The binder covers a largely helical surface of Drosophila casein kinase II subunit beta, where exposed phenylalanine, isoleucine and methionine side chains lie among short loops and several aspartates. The binder itself is a miniprotein of 67 residues in four helices.

Target sequence: MDIGDGSWISWYVGQPTHEFLCRVPHDYVRDRFNLTGLDDLVQNFDDTLEALLEPEFDAAFVPEAVEQLYGLIHARYIITYHGVLNMSVKYQRGDFGMCPRIHCNGQFVLPVGLTDHMGESHVKIYCARCRDIYQPHTRCALLDGAMFGCSFPHMFFMQLPQLLPQPPVESYIPRLYGFKLHSKALMPKQEEKSTPEAAAAAAAAAAASKEHKENIPHNY

Starting binder sequence: SLQFAYWFFYRMYDFAKEKGNEELEELVIERAKKVRNLEDFLEFVEIVKKDFKENGLDFEEFLRSIS

The two are predicted to dock like this:
């Protein structure tokens, strides 16, 4: 249900400082499987959930528990297929900003959390071209990173691989008297990454271990 | 990550629902309630493999459905 309307969700995601957030449908929130485990994390869970779903909330009352619950639900929603599609519209509009690296040529970024736990760090931005994270410089910089989670960019591109950018065509290459340095001089201690294809053959049990190293640009 | 773990359980729940296997549906919910960290998730993946075998379901088919 999409109502820009008087609900807490509509009010919350409509604020300029919350532009990174998407609207979670009320039907998703009402499905109790989607809320599994959250009753242990949020005080007065039943009352908080009722307040979150209230069709005409009182704007003078905005308890912190409602924000926390929405953030945790949001992090689960945005990696579902429909949540990824919702976020992809925002991504392609550039709602999350651009990579600060010169050689990424203004590549659009995605929000990401350093942790899945509320109260630990603010949201960061991830650039899939250079595969690194950066501090956002938008009005949304103070959002809790757990509202997006640490798996979101990986799950986004896993489900929409056509949106994955190509790596930069050119990187800054240090030079000595005008000559390029050898690649091993640039990365002399790189342990040889074992081939991810062996892990793929071992199925998700072995691959589940590898997927838990979430920042793994091994998507490429 | 906990985000990924819940996604994995959601997809497993959905798969069990498509197969009409209520026992696996209940097992997924029970396990999802207990996940608190990455170590729990890794342990639960091994348990999930056993759950599939005990319910006559193909874990590789499930993995292909979420790839």
């Amino acid at each position: 249900m999409d109502i820009g309307d008087g609900s807490w969700i509509s009010w919350y995601v409509g604020q300029p400082t919350h532009e990174f957030l998407c609207r979670v449908p009320h039907d998703y929130v009402r499905d109790r499987f989607n809320l599994t485990g959250l009753d242990d994390l949020v005080q007065n869970f039943d009352d908080t959930l009722e307040a979150l779903l209230e069709p005409e909330f009182d704007a003078a009352f905005v308890p912190e528990a409602v924000e926390q619950l929405y953030g945790l639900i949001h992090a689960r929603y945005i990696i579902t297929y429909h949540g990824v599609l919702n976020m992809s519209v925002k991504y392609q509009r550039g709602d999350f900003g651009m990579c600060p690296r010169i050689h990424c040529n203004g590549q659009f970024v995605l929000p990401v959390g350093l942790t899945d736990h509320m109260g630990e760090s603010h949201v960061k931005i991830y650039c899939a071209r250079c595969r690194d994270i950066y501090q956002p410089h938008t009005r949304c910089a103070l959002l809790d990173g757990a509202m997006f989670g640490c798996s979101f960019p990986h799950m986004f591109f896993m489900q929409l691989p056509q949106l994955l950018p190509q790596p930069p065509v050119e990187s800054y290459i240090p030079r000595l008297y005008g000559f390029k340095l050898h690649s091993k001089a640039l990365m002399p201690k790189q342990e040889e990454k074992s081939t991810p294809e062996a892990a793929a053959a071992a199925a998700a049990a072995a691959a589940a271990s590898k997927e838990h190293k979430e920042n793994i640009p091994h998507n490429y | 990550s906990l985000q990924f773990a819940y996604w994995f359980f959601y997809r497993m729940y959905d798969f069990a629902k498509e197969k009409g296997n209520e026992e696996l549906e209940e097992l997924v919910i029970e396990r999802a309630k207990k996940v608190r960290n990455l170590e729990d998730f890794l342990e639960f993946v091994e348990i999930v493999k056993k759950d599939f075998k005990e319910n006559g379901l193909d874990f590789e088919e499930f993995l292909r459905s979420i790839s």

All structures here are predictions, and each change in binding is a model's assessment of them, with nothing measured. Every variant is made from the baseline, meaning the best design so far, and compared with it. Mutations are always in the binder.

The first variant is L2K/L42Q/L63F. Binder L2 rests against target D116 and hydrogen bonds to it through the backbone, L42 has no stable target contact, and L63 grazes target A204. Predicted affinity falls. The variant cannot be placed reliably on the target, so contacts offer no explanation, although exchanging a helical leucine for glutamine may weaken the binder's fold.

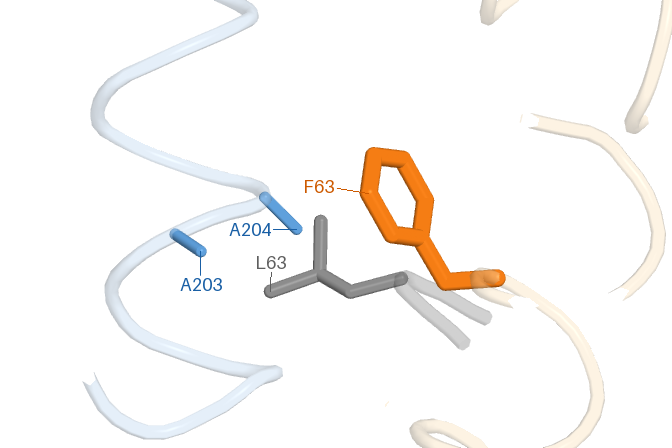
L63F is shown near target A203 and A204, with the old side chain in gray, the new one in orange and target residues in blue. Here and below, any dashes link polar atoms that lie close in one sampled model; the text follows the consensus of the predictions, so the two can differ.

In W7Q/V45Y, the tryptophan being replaced lies on helix 1 against target I79, M155 and M158, while V45, on helix 3, makes no lasting contact. The pair is computed to be strongly unfavorable, and no dependable bound structure emerges. Glutamine is probably too small and polar to cover that hydrophobic patch, though the bulkier residue at position 45 may contribute.

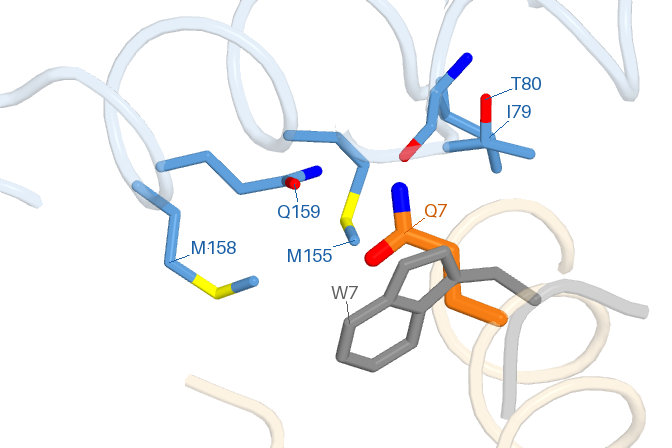
W7Q is overlaid on the earlier design's pose, beside target I79, M155 and M158.

Q3W/K49V/I66M alters a glutamine on helix 1 that hydrogen bonds to the backbone of target A75, F148, C150, S151 and F152. Binder K49 has no regular partner on the target, and I66 only brushes target M158. The mutations are predicted to impair binding, and the binder's placement becomes uncertain. A glutamine amide both donates and accepts hydrogen bonds, a role the bulky indole is unlikely to fill.

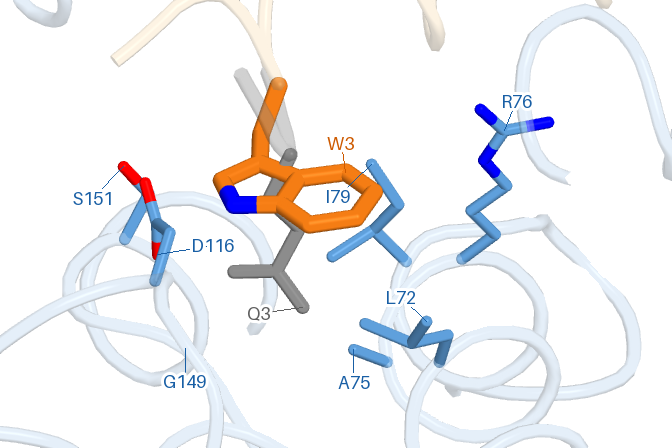
Q3W is shown among target A75, R76, I79, D116 and S151.

Y6F removes the hydroxyl from a helix 1 tyrosine that leans on target R76. Predicted affinity rises, and this variant becomes the baseline. The binder shifts so that the ring meets target F33 and N34 as well as R76, and binder A32 reaches target T36. In this setting, shedding the hydroxyl seems to let the ring settle more fully against the surface.

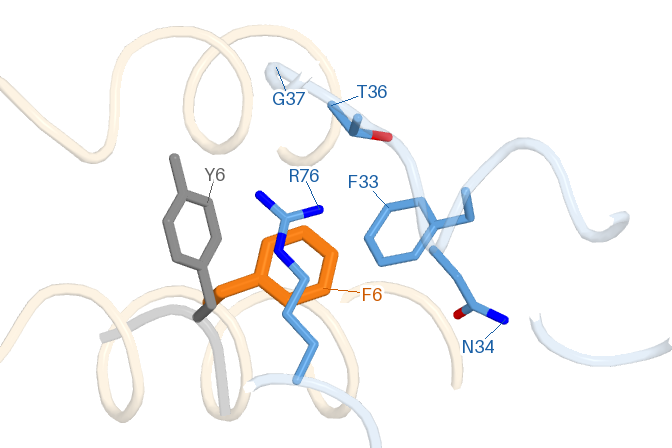
Y6F is shown with target F33, N34, T36 and R76.

F4I/F6Y/R36K restores that hydroxyl while changing binder F4, which lies on target M155, and loop residue R36, which skims target D40. The combination is computed to be unfavorable. I4 touches target S151 and M155 and K36 forms a salt bridge with D40, but Y6 retains only R76, and binder V28 and A32 lose their contacts with target F33 and T36. Reversal of the previous gain could account for the result, though the other mutations are not tested separately.

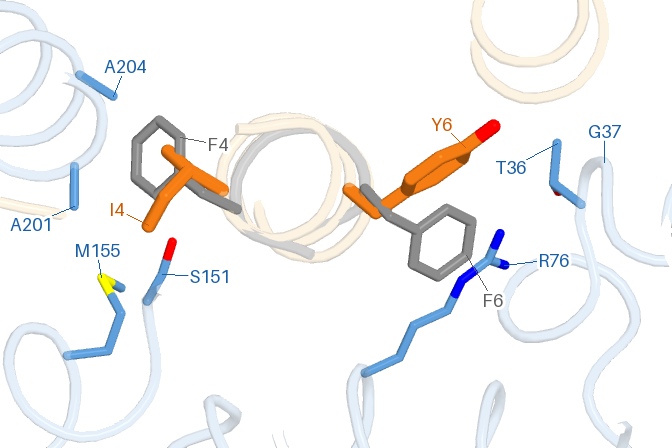
F4I and F6Y appear with target T36, R76, S151 and M155.

Q3L/F4Q replaces both the glutamine bonded to the target backbone and the neighboring ring on target M155. Predicted affinity falls sharply, and the model finds no convincing way to seat the binder. The chemistry appears mismatched twice over, with a hydrocarbon facing polar backbone groups and an amide facing methionine.

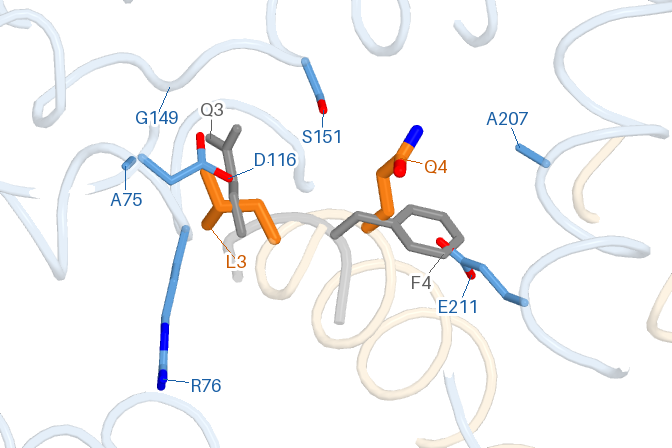
Q3L and F4Q are drawn with target A75, R76, D116, G149 and S151.

In D14E/A32F, binder D14 has no persistent target contact, and A32, on helix 2, touches target T36. The pair is predicted to improve binding, and both mutations are carried forward. F32 spans target F33 and T36, while E14 still has no partner. As the binder adjusts, its F6 reaches target I79, its F9 meets F33, and its Y13 hydrogen bonds to D31, although Q3 loses its bonds to D116 and C150. The larger nonpolar surface at position 32 is the likelier cause, but it is not isolated.

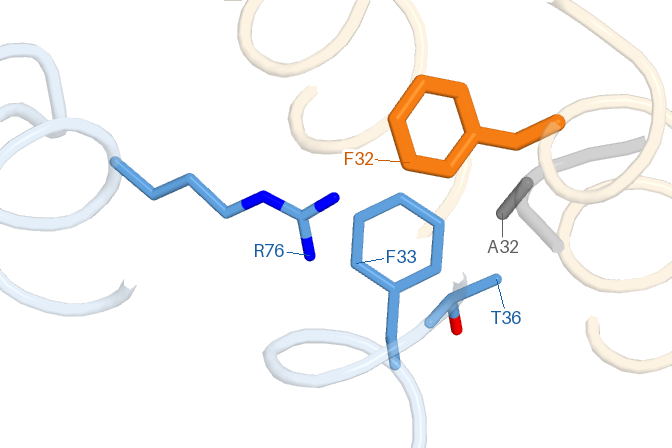
A32F is shown beside target F33, T36 and R76.

L2T/F6L/E60P changes the ring now lodged among target F33, N34, R76 and I79. Binder L2 is in marginal contact with target D116, and E60, on helix 4, hydrogen bonds to target H212 near the like-charged E211. This variant is computed to be highly unfavorable and has no reliable bound arrangement. Leucine may fail to fill the ring's site, and proline probably disrupts its helix.

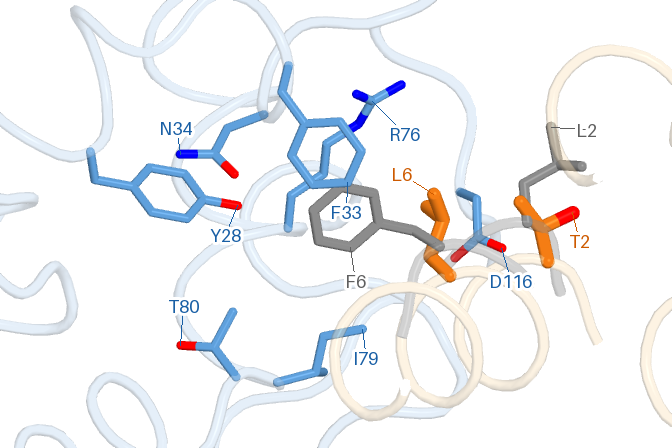
F6L and L2T are shown with target F33, N34, R76, I79 and D116.

F6L/Y13L pairs the same mutation at position 6 with replacement of binder Y13, which lies against target D31 and F33 and hydrogen bonds to the former. Predicted affinity again falls steeply, leaving the complex ill defined. Since no proline is involved this time, the two results suggest that position 6 needs a flat aromatic face, although F6L is never tested alone.

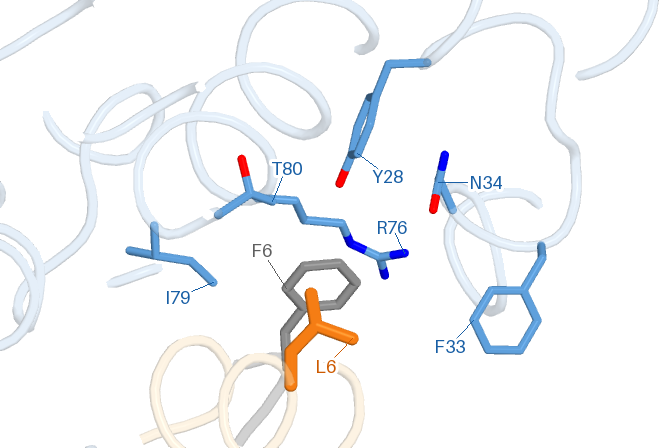
F6L is shown among target Y28, F33, N34, R76 and I79.

E60K/I66T reverses the charge next to target E211 and H212 and changes a helix 4 isoleucine that has no stable target contact. The result is computed to be unfavorable. Neither new residue engages the target, and in the shifted complex binder F6 loses target F33 and I79. Any relief of charge repulsion is apparently outweighed by the lost packing and the lost bond to H212.

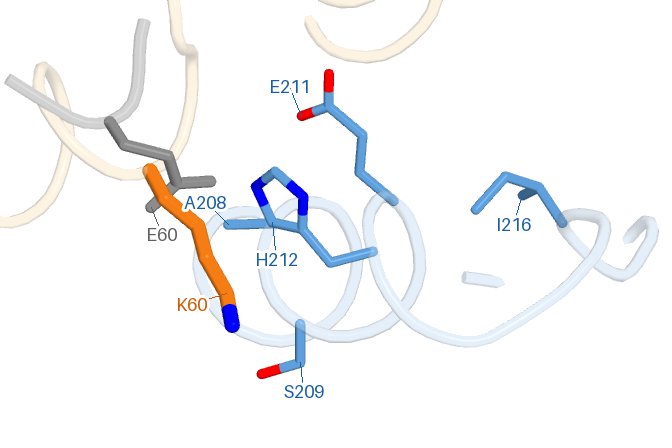
E60K is shown near target E211 and H212.

F6Y/Y10L/V28L alters three binder residues around target F33. F6 also contacts target N34, R76 and I79, Y10 also contacts T80, and V28 only just reaches F33. Predicted affinity rises, and all three mutations enter the baseline. Y6 lies against R76 and I79, L10 keeps F33, and L28 has no lasting contact. Binder L2 and Q3 gain contacts with target D116, while Y13 and K17 let go of target D31. This exchange does not clearly explain the gain, but it suggests that the choice between tyrosine and phenylalanine at position 6 may depend on the surrounding residues.

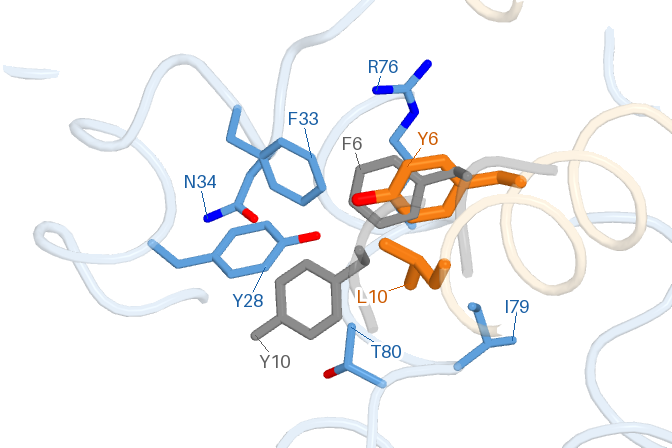
F6Y and Y10L appear with target F33, R76, I79 and T80.

In Q3L/L63N, the glutamine starts out bonded to the backbone of target A75, F148, S151 and F152, whereas binder L63 has no consistent target contact. The pair is predicted to impair binding severely. L3 touches target A75, R76 and D116 but makes none of those hydrogen bonds, and binder Y6 and W7 both slip off target I79. The glutamine thus seems to position helix 1 so that its rings can pack.

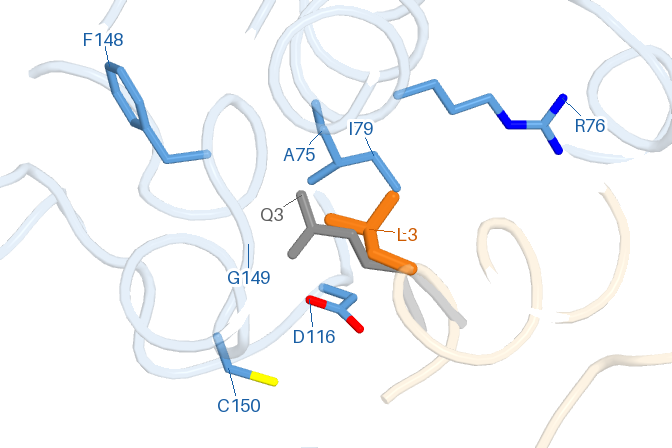
Q3L is shown with target A75, R76, I79, D116 and F148.

L2F/E60R enlarges the leucine resting on target D116 and reverses the charge of binder E60, which in this baseline has no firm contact. Predicted affinity falls. F2 keeps the backbone hydrogen bond to D116 and adds target H117, R60 finds no partner, and binder Y6 loses target I79. Extra contact at the rim may come at the expense of packing in the center.

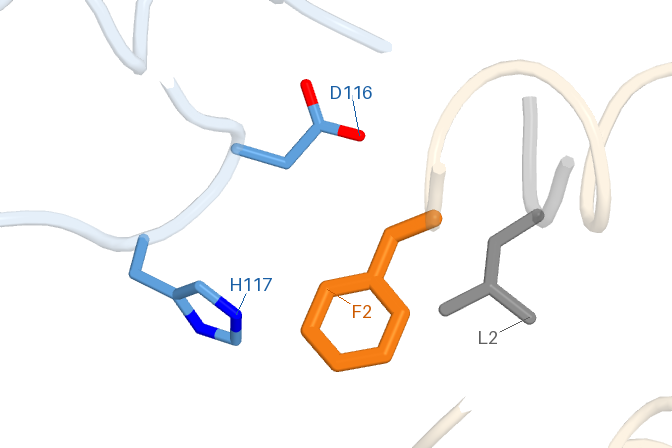
L2F is shown beside target D116 and H117.

R36K/F44I exchanges the loop arginine paired with target D40, along with a helix 3 phenylalanine that has no stable hold on the target. The variant is computed to be favorable and becomes the baseline. K36 preserves the salt bridge, and I44 stays out of the interface. The binder shifts, giving up contacts with target D116, while its Y6 gains target F33 and hydrogen bonds to Y28 and N34. The benefit may therefore be indirect, arising from a fit that gives the tyrosine hydroxyl partners, and it cannot be assigned to either mutation.

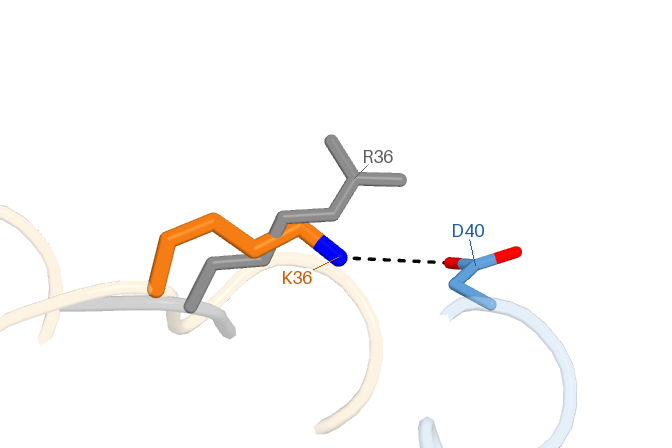
R36K is shown with target D40.

K33E/K49E/L63P changes a helix 2 lysine that forms a salt bridge with target D39, plus two helical residues without regular target contacts. A large fall in predicted affinity follows. E33 touches target T36, but the salt bridge is gone. A carboxylate is probably unwelcome near target D39 and D40, and the proline may also distort helix 4.

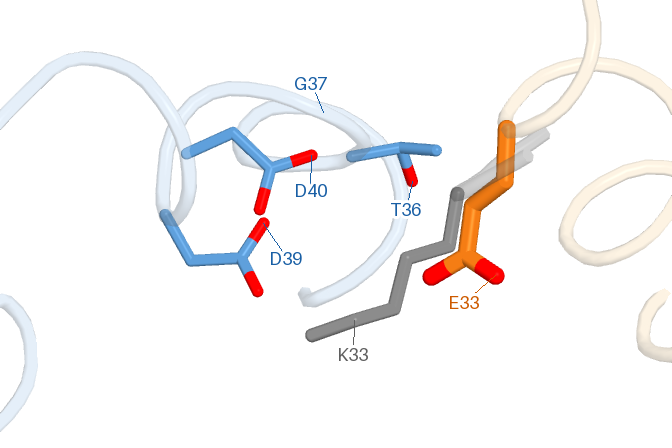
K33E is shown near target T36, D39 and D40.

F9V shrinks a helix 1 side chain that makes only glancing contact with target F33. This single mutation is predicted to impair binding. V9 does pack against F33 after the binder shifts, so the contacts do not explain the loss. The ring may support the binder's own structure, and beta-branched valine is generally less suited to a helix.

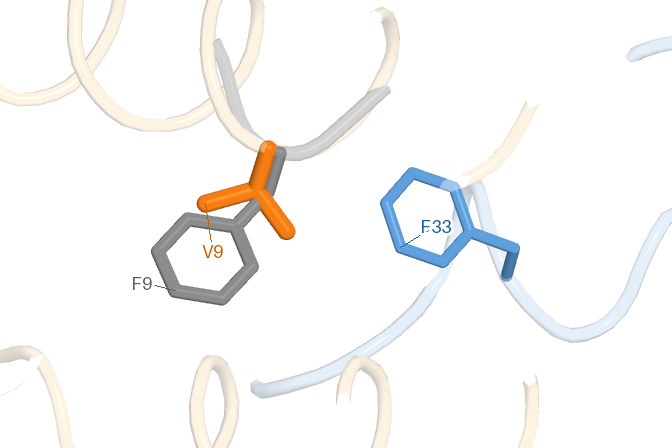
F9V is shown beside target F33.

Q3R puts a longer, charged side chain in place of the glutamine bonded to the backbone of target A75, F148, S151 and F152. It is computed to be very unfavorable. Arginine keeps the bonds to A75 and F148 and adds a salt bridge with target D116, but loses S151 and F152. Binder S1 also parts from target S151, and K36 from D40. The arginine side chain donates hydrogen bonds without accepting them, which, together with its length, probably makes it a poor substitute for the amide.

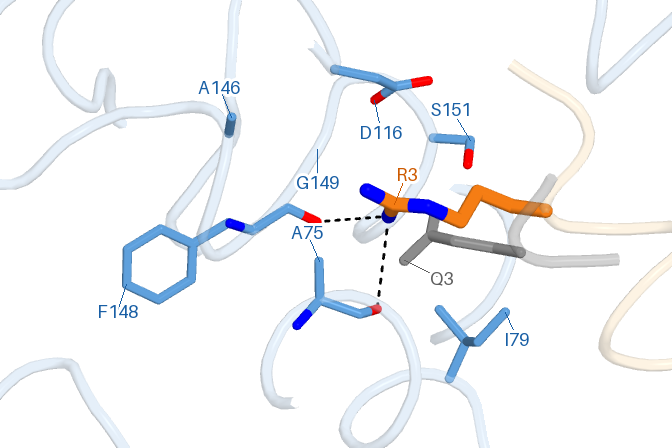
Q3R is shown among target A75, I79, D116, F148 and S151.

The best design of the series is the baseline established by R36K/F44I. It differs from the starting binder by Y10L/D14E/V28L/A32F/R36K/F44I, its interface is modelled with confidence, and its predicted affinity is far higher.

Final binder sequence: SLQFAYWFFLRMYEFAKEKGNEELEELLIERFKKVKNLEDFLEIVEIVKKDFKENGLDFEEFLRSIS

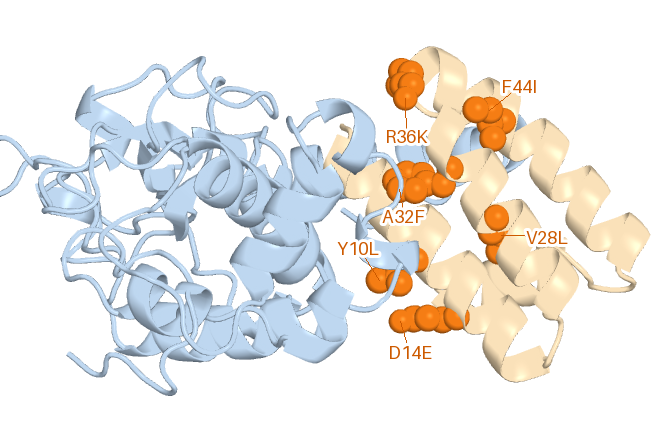
The whole final complex is shown with the target in pale blue, the binder in pale orange and the side chains that differ from the start as orange spheres.

On this target, the predictions favor a helix that combines a precise polar anchor with broad aromatic packing. The anchor is glutamine at binder position 3, bonded to the backbone of target A75, F148, S151 and F152. Phenylalanine at position 4 and tryptophan at 7 cover the patch formed by target I79, M155 and M158. Position 6 calls for an aromatic ring among target F33, R76 and I79, either phenylalanine or a tyrosine, whose hydroxyl can reach Y28 and N34. Binder L10 and Y13 add cover over target F33, and position 9 does better with phenylalanine than with valine.

Along helix 2 and the following loop, the favored design places phenylalanine at position 32 against target T36 and matches the nearby charges, with lysines at 33 and 36 facing target D39 and D40 and glutamate at 26 facing target R32. The predictions argue against replacing binder Q3, even in return for a salt bridge. With less certainty, because these mutations come in groups, they also disfavor leucine at 6, polar residues at 4 or 7, an acid at 33, and proline within a helix.